The starting design is a nanobody modelled against the molybdopterin synthase sulfur carrier subunit of an Acidobacteriota bacterium. All structures and binding effects described here are computed, and none has been measured.

Target sequence: MATDIVVEIVLFARIREVCDHKGHISVQVTDGARPVECFEVLCERFPGVRQFRSTLAVAVNEEYSDWEHVLCAGDVLSFIPPVSGG

Starting nanobody: QVQLQESGGGLVQPGGSLRLSCAASGSTDNIFLMGWYRQAPGKQREQVATITYSGAAKYADSVKGRFTISRDNAKNTVYLQMNSLKPEDTAVYYCNAKQVGYDEQIYSSWGQGTQVTVSS

This is the structural model for those sequences.
């Protein structure tokens, strides 16, 4: 097995609801993975997550980032849904 | 809320070792990250080490190879094993826990801090 890393994903709002109400989930991905790969693993476990793909922003370690950011072991990834007002 | 109780600080000679402990209690649901930060007089608080719920750790460059963060899931406790201590490691060390609430907010809880002094 190539080197795998574990990334902790923090879940909010409607995404959390389709992930069995979990506030965070750990995913195992290949070293060098990006948020897009973590999202696909999440979708395999919880197919309902895919409906949010086009509307989510990405944050890594509490800073806004993008879907191409290269992740390291111990990183915390957040998929942030749009907020219409409070 | 989560309460954090730190222990293990003290005075040690350069080259020595200390082990800090931080026990989490109270509302510990959905804690996704715990860690240690430190603040020396006149400096900003800086991240030392963090560990995710699943056990993956990150370290500041200044402590890599000398410090090890670990967790005991049965006790909701995280540890910081500090080896090869240097005077530059002198600081107040704070435990931190981050959790996601059901109100969609990330909550950050801090301990009161424990003093580590490395001095000959």

Residues are numbered sequentially along each chain, without an antibody numbering scheme. In CDR1, Phe32 lies against the target's Val10, His24 and Val76, with Leu33 also on Val76. In CDR2, Thr52 and Tyr53 cover target Glu8, Gly74 and His24, and Lys58 forms a salt bridge with target Asp75. CDR3 gathers around the target's Phe12, Ala13 and Arg16, while its Lys98 pairs with target Glu62. This design is the current lead until a step improves on it, and each step mutates the lead of the moment.

The first step is F32Y/V100S. Phe32 occupies the patch just described, and Val100, in CDR3, rests on target Val10, Phe12 and Gly23. Predicted affinity rises, and both mutations are carried forward. Tyr32 keeps the same packing, while Ser100 hydrogen-bonds to target Arg16 and the backbone of Gly23. Nearby, the nanobody's Tyr102 gains packing and a backbone hydrogen bond with target Ala13, plus a bond to Glu17. A small hydroxyl probably suits the polar groups around position 100, though the two mutations cannot be credited separately.

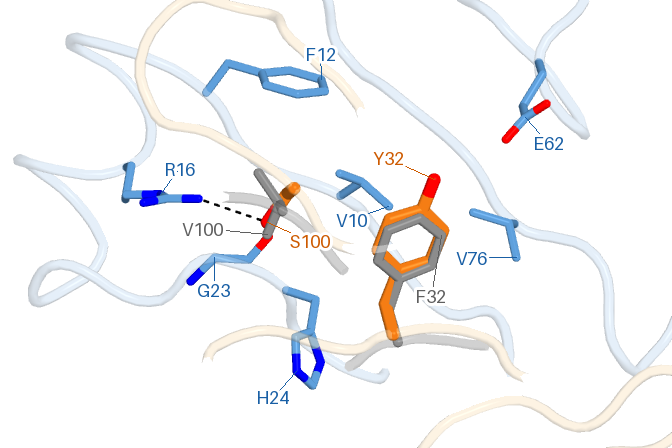
F32Y/V100S near target Val10, Arg16, Gly23 and His24, with old side chains in gray, new ones in orange and target residues in blue. The close-ups each come from a single predicted structure, whose polar contacts are dashed; some don't hold up in repeat predictions, and the text doesn't count them.

Next comes N30Q/K98Q. Asn30, in CDR1, hydrogen-bonds to the backbone of target Gly23, and Lys98 makes the salt bridge to Glu62. The variant scores below the current lead. Gln30 preserves its bond, but neutral Gln98 only grazes Glu62, and hydrogen bonds from Ser54 to target Glu8 and from Ser100 to target Arg16 are lost. Breaking the charge pair is the likeliest cost.

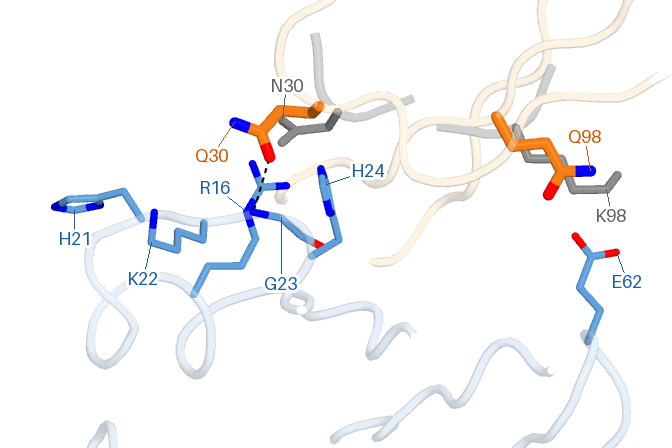
N30Q/K98Q with target Gly23, His24 and Glu62.

Y53T/Y102K replaces two tyrosines: Tyr53 leans on target His24, and Tyr102 engages Ala13 and Glu17 at the start of a target helix. Predicted binding is reduced. Thr53 still reaches His24, but Lys102 gives up the tyrosine's contacts and merely brushes target Arg16, whose like charge may repel it. The same Ser54 and Ser100 bonds disappear again.

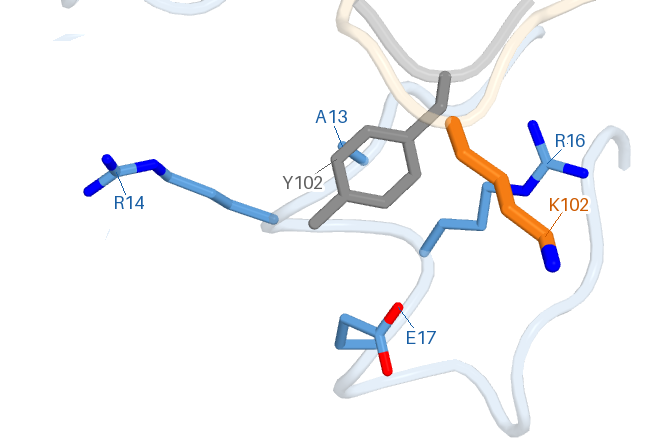
Y102K beside target Ala13, Arg14, Arg16 and Glu17.

I31M/A56G alters two peripheral residues. Ile31, in CDR1, skims target His24, and Ala56, in CDR2, skims Val6 and Gly74. The pair is predicted to be advantageous and joins the current lead. Neither new residue makes much contact, but their neighbours adjust: Ser54 adds a backbone hydrogen bond to target Glu8, Tyr32 bonds to Glu62, and Asn30 trades its Gly23 bond for packing on His24. Glycine may let CDR2 settle against the target strand, although Met31 could also contribute.

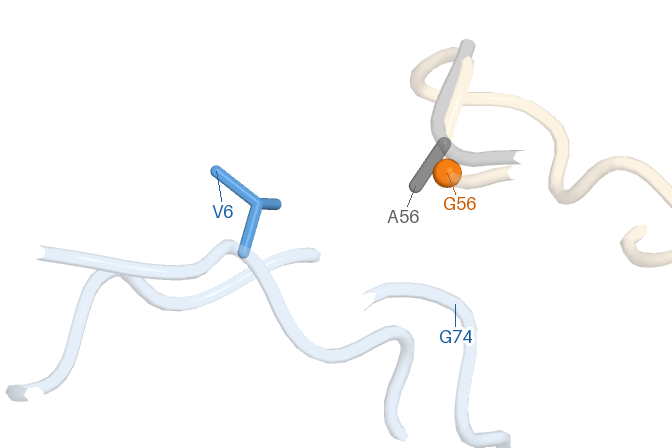
A56G with target Val6 and Gly74.

Y32R acts alone on the ring that covers target Val10, His24 and Val76 and now bonds to Glu62. Predicted affinity falls sharply. The variant cannot be placed on the target with confidence, so its contacts are unknown. A flexible, charged side chain is presumably a poor substitute for a ring on this largely nonpolar patch.

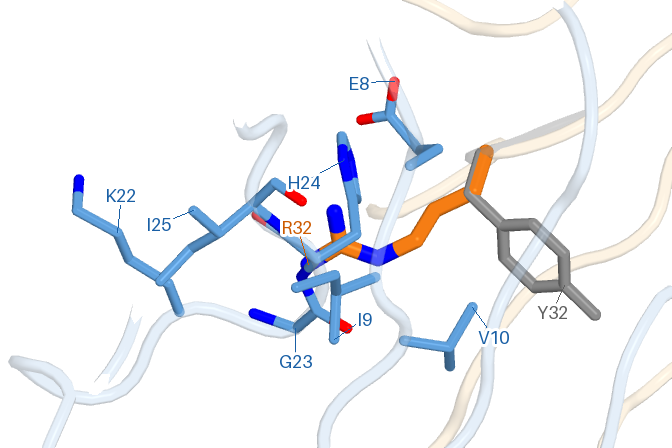
Y32R laid onto the earlier design's pose, near target Glu8, Val10 and His24.

S54N changes the CDR2 serine that hydrogen-bonds to target Glu8 through both backbone and side chain. This is expected to be a weaker binder. Asn54 loses those bonds and lies against target Val6 and Ser26 instead, and Asn30 regaining its Gly23 bond does not compensate. The short hydroxyl appears to fit the carboxylate better than a longer amide does.

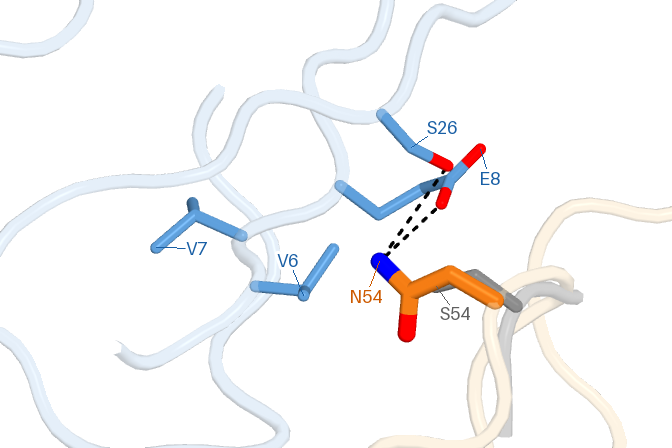
S54N with target Val6, Glu8 and Ser26.

In Y32L/I106V, the residues replaced are Tyr32, on the target's Val10 patch, and Ile106, which rests on target Phe12 from CDR3. The variant scores far below the current lead, and no reliable binding arrangement emerges. Leucine may lack the flat face this patch needs, but shortening residue 106 could share the blame.

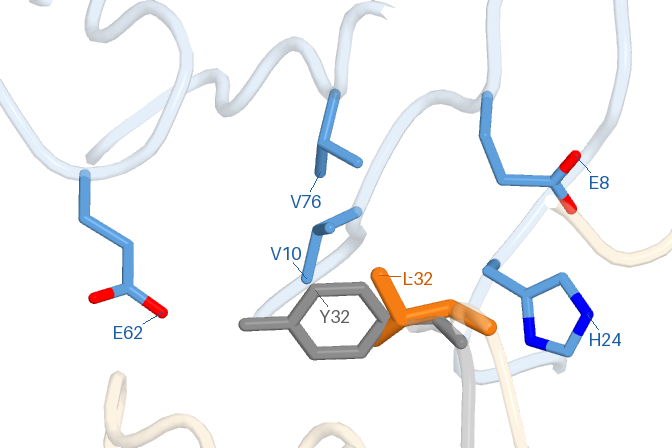
Y32L among target Val10, His24, Glu62 and Val76.

N30H/Y32H puts histidines in place of Asn30, which touches target His24, and Tyr32. Predicted binding is essentially unchanged, so the current lead stays. His30 contacts target Gly23 and bonds to its backbone. His32 keeps the packing on Val10, His24 and Val76 without the bond to Glu62, suggesting that a flat ring matters more here than tyrosine's hydroxyl.

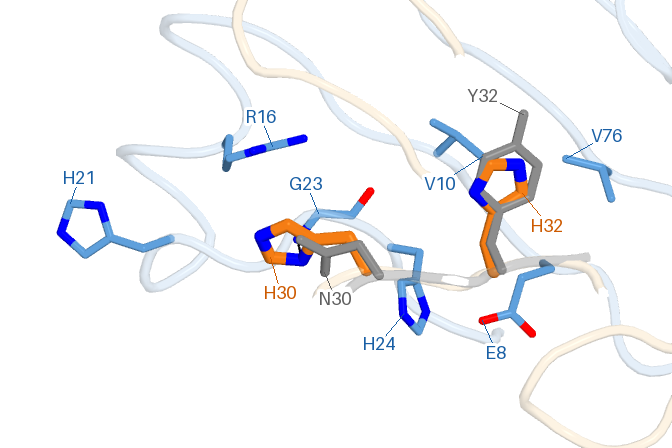
N30H/Y32H with target Val10, Gly23, His24 and Val76.

G56Y/S100H enlarges two small residues: Gly56, just in reach of target Gly74, and Ser100, bonded to target Arg16 and Gly23. The combination is predicted to be severely damaging, and the modelled placement becomes uncertain. Either ring might crowd the interface, and this step cannot tell which.

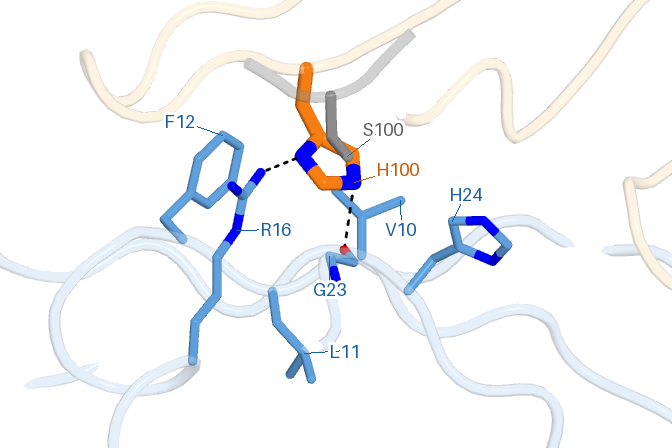
S100H near target Val10, Phe12, Arg16 and Gly23.

Y53R/G56S stays within CDR2, where Tyr53 contacts target His24 and Gly56 lies near Gly74. Predicted binding is greatly reduced. With no dependable model of the complex, the cause is open: arginine may sit poorly against His24, or even a small side chain at 56 may disturb the loop.

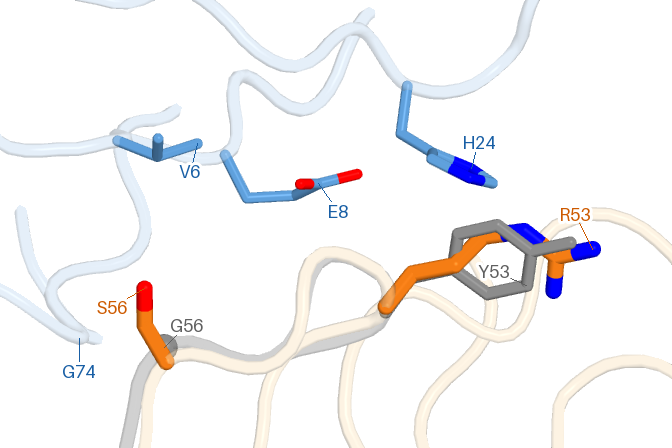
Y53R/G56S with target Val6, Glu8, His24 and Gly74.

E104P replaces a CDR3 glutamate that now lies against target Phe12 and Pro81. It scores above the current lead and is carried forward. Pro104 touches the same residues, and Tyr32 loses its bond to target Glu62, so new contacts do not explain the gain. Removing a charge from this nonpolar surface plausibly helps.

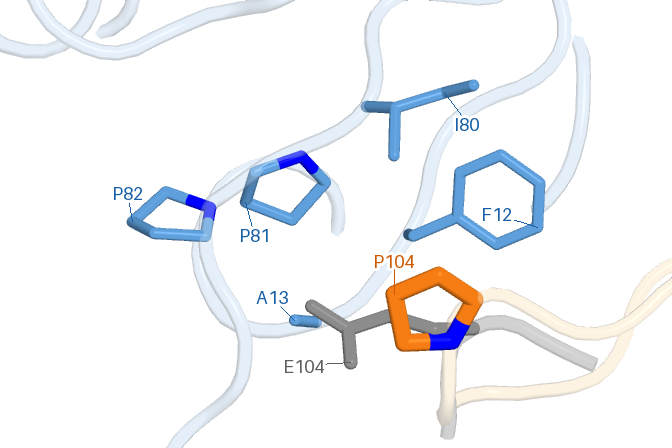
E104P beside target Phe12, Ile80 and Pro81.

K98F/S100N changes the partner of target Glu62 together with the serine that contacts target Phe12, Arg16 and Gly23. Predicted affinity falls. Phe98 finds no lasting contact, while Asn100 packs against Val10 and Phe12 and bonds to the backbone of Leu11 and Gly23, but releases Arg16. The lost salt bridge and Arg16 bonds probably outweigh these additions.

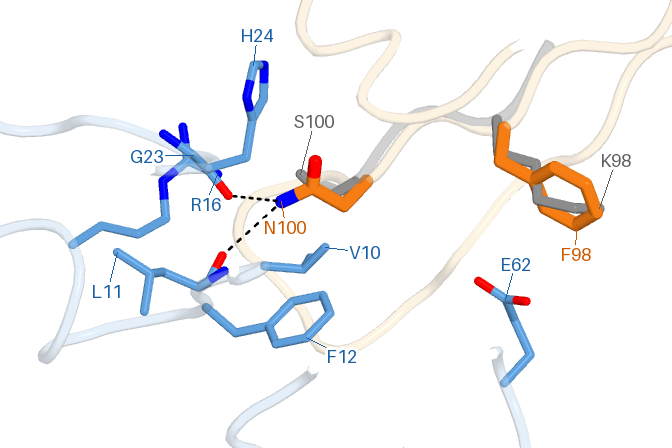
K98F/S100N with target Leu11, Arg16, Gly23 and Glu62.

Y102D is a single mutation of the tyrosine that lies on target Ala13, pairs with its backbone and bonds to Glu17. The result is expected to be a much weaker binder. Asp102 retains the backbone bond and even forms a salt bridge with target Arg16, yet loses the Ala13 packing and the Glu17 bond. A new charge pair apparently cannot replace the ring, especially with acidic Glu17 nearby.

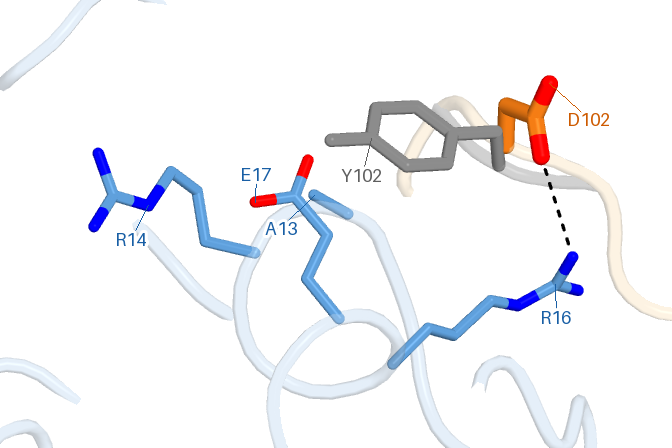
Y102D with target Ala13, Arg16 and Glu17.

G56D changes only the glycine at the edge of target Gly74. It scores far below the current lead. Asp56 presses against Gly74, and Ser54 loses its backbone bond to target Glu8. That bond first appeared in the step that introduced glycine, which supports the idea that a side chain here shifts CDR2. Adding an acid near target Glu8 and Asp75 may worsen matters.

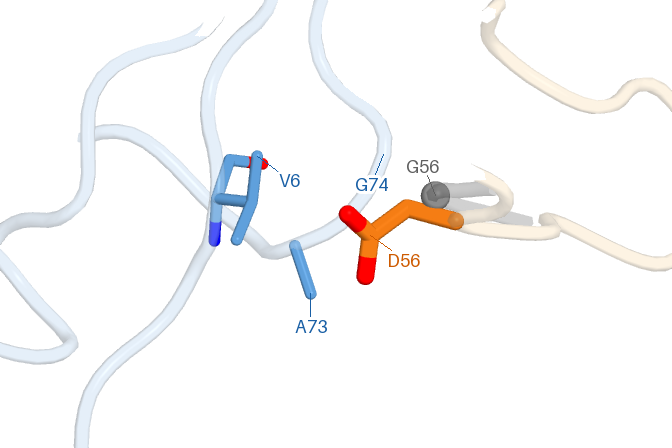
G56D near target Val6, Ala73 and Gly74.

S100I/Y102N alters both the serine bonded to target Arg16 and Gly23 and the tyrosine on target Ala13 and Glu17. The pair is predicted to be damaging. Ile100 packs on Val10, Phe12 and Gly23, as the original valine did, without hydrogen bonds, and Asn102 scarcely reaches Arg16. Dismantling this polar network is the probable cause.

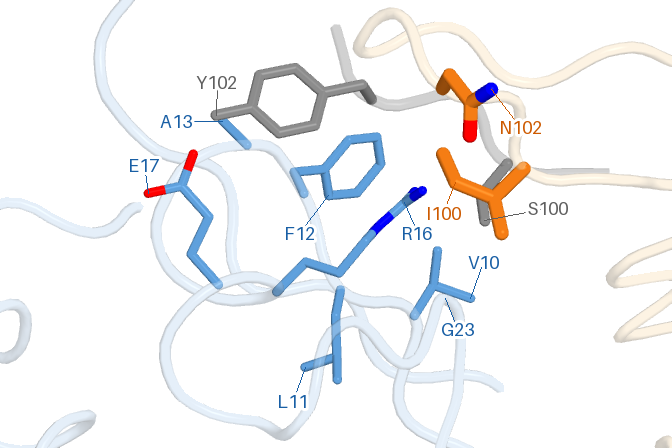
S100I/Y102N with target Phe12, Ala13, Arg16, Glu17 and Gly23.

D103L swaps a CDR3 aspartate that has only marginal contact with target Phe12. The mutation is predicted to be tolerated, with no clear gain, and is not kept. Leu103 is just as remote, so its hydrophobic side chain probably has nothing to bury against.

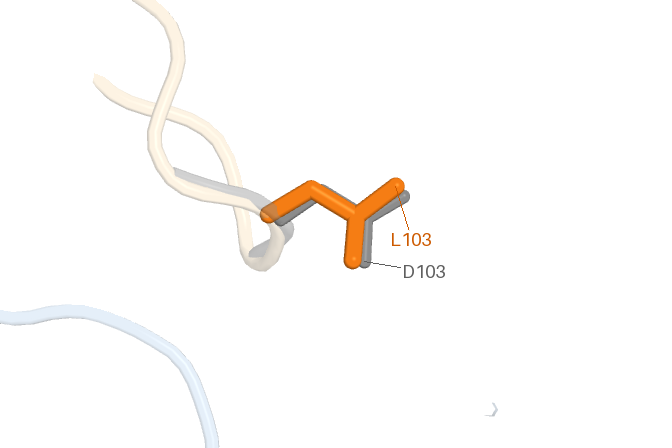
D103L, with no target residue close enough to be drawn.

A57T/Y107G involves Ala57, in CDR2, which grazes target Ala73 and Gly74, and Tyr107, in CDR3, which has no persistent target contact. Predicted affinity falls steeply. Contacts at both positions stay as they were, so they do not explain the drop, but Ser100 loses its bonds to target Arg16. One possibility is that Tyr107 supports the shape of CDR3 and glycine lets it loosen.

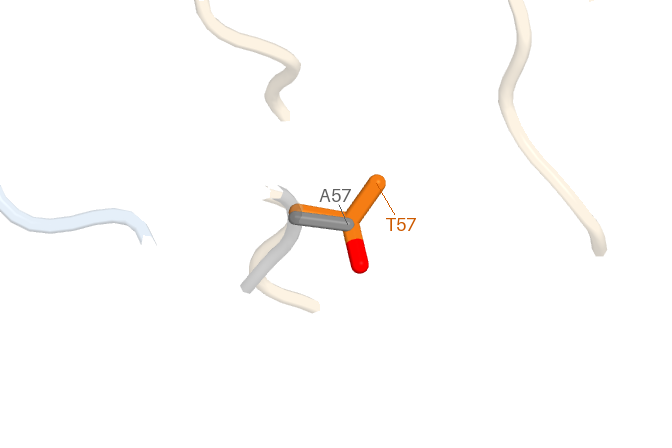
A57T, with no target residue near enough to appear.

Y32W/K98L replaces the ring on target Val10, His24 and Val76 and the lysine paired with Glu62. This variant is expected to be a far weaker binder, and it has no well-defined position on the target. Tryptophan may be too large, and leucine cannot form the salt bridge. Earlier losses of Lys98 cost less, hinting that Trp32 adds to the damage.

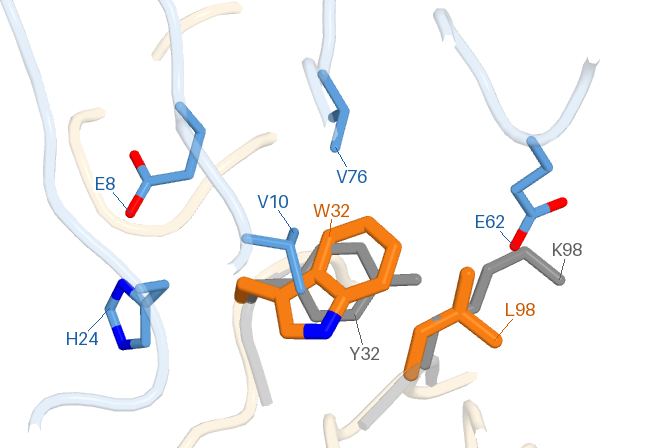
Y32W/K98L with target Val10, His24, Glu62 and Val76.

P104T changes the proline resting on target Phe12 and Pro81. Predicted binding is about the same, and proline stays. Thr104 covers the same surface, while Tyr102 adds packing on target Glu17. The earlier gain at 104 therefore seems to owe more to replacing glutamate with a compact, neutral residue than to proline's rigidity.

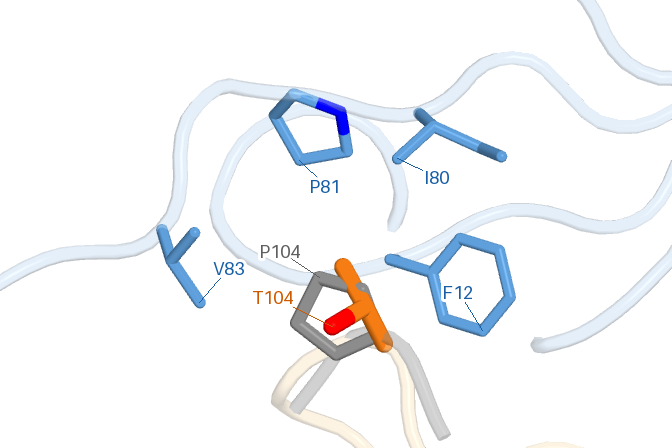
P104T beside target Phe12, Ile80 and Pro81.

The best design overall carries I31M/F32Y/A56G/V100S/E104P. It scores far above the starting design, and its interface is predicted with confidence.

Final nanobody: QVQLQESGGGLVQPGGSLRLSCAASGSTDNMYLMGWYRQAPGKQREQVATITYSGGAKYADSVKGRFTISRDNAKNTVYLQMNSLKPEDTAVYYCNAKQSGYDPQIYSSWGQGTQVTVSS

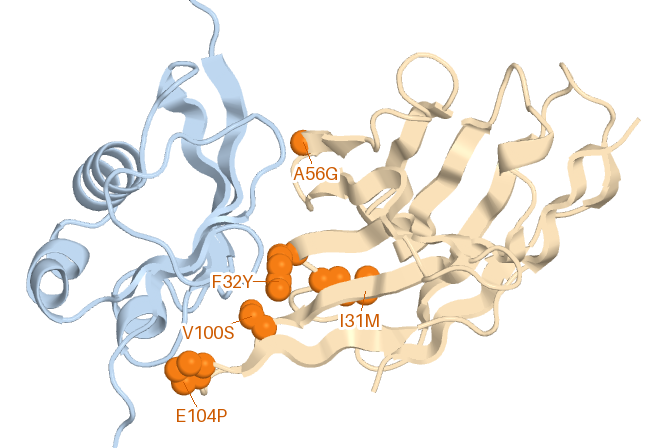
The whole final complex, with the target in pale blue, the nanobody in pale orange and side chains that differ from the start as orange spheres.

Against this target, the predictions favor a medium-sized aromatic ring at nanobody position 32, covering target Val10, His24 and Val76. In CDR2, they favor serine at 54 to bond with target Glu8 and glycine at 56 to leave it room. In CDR3, they favor lysine at 98 opposite target Glu62, serine at 100 for target Arg16 and Gly23, tyrosine at 102 on target Ala13 and Glu17, and a compact neutral residue at 104 on target Phe12 and Pro81. Tyr53, Ile106 and Tyr107 are prudent to keep, though each was changed only alongside another mutation, and the salt bridge from Lys58 to target Asp75 persists but is untested. Position 103 appears permissive. The predictions disfavor arginine at 32, asparagine at 54, aspartate at 56 or 102 and, less cleanly, enlarging residue 100 or removing the charge at 98.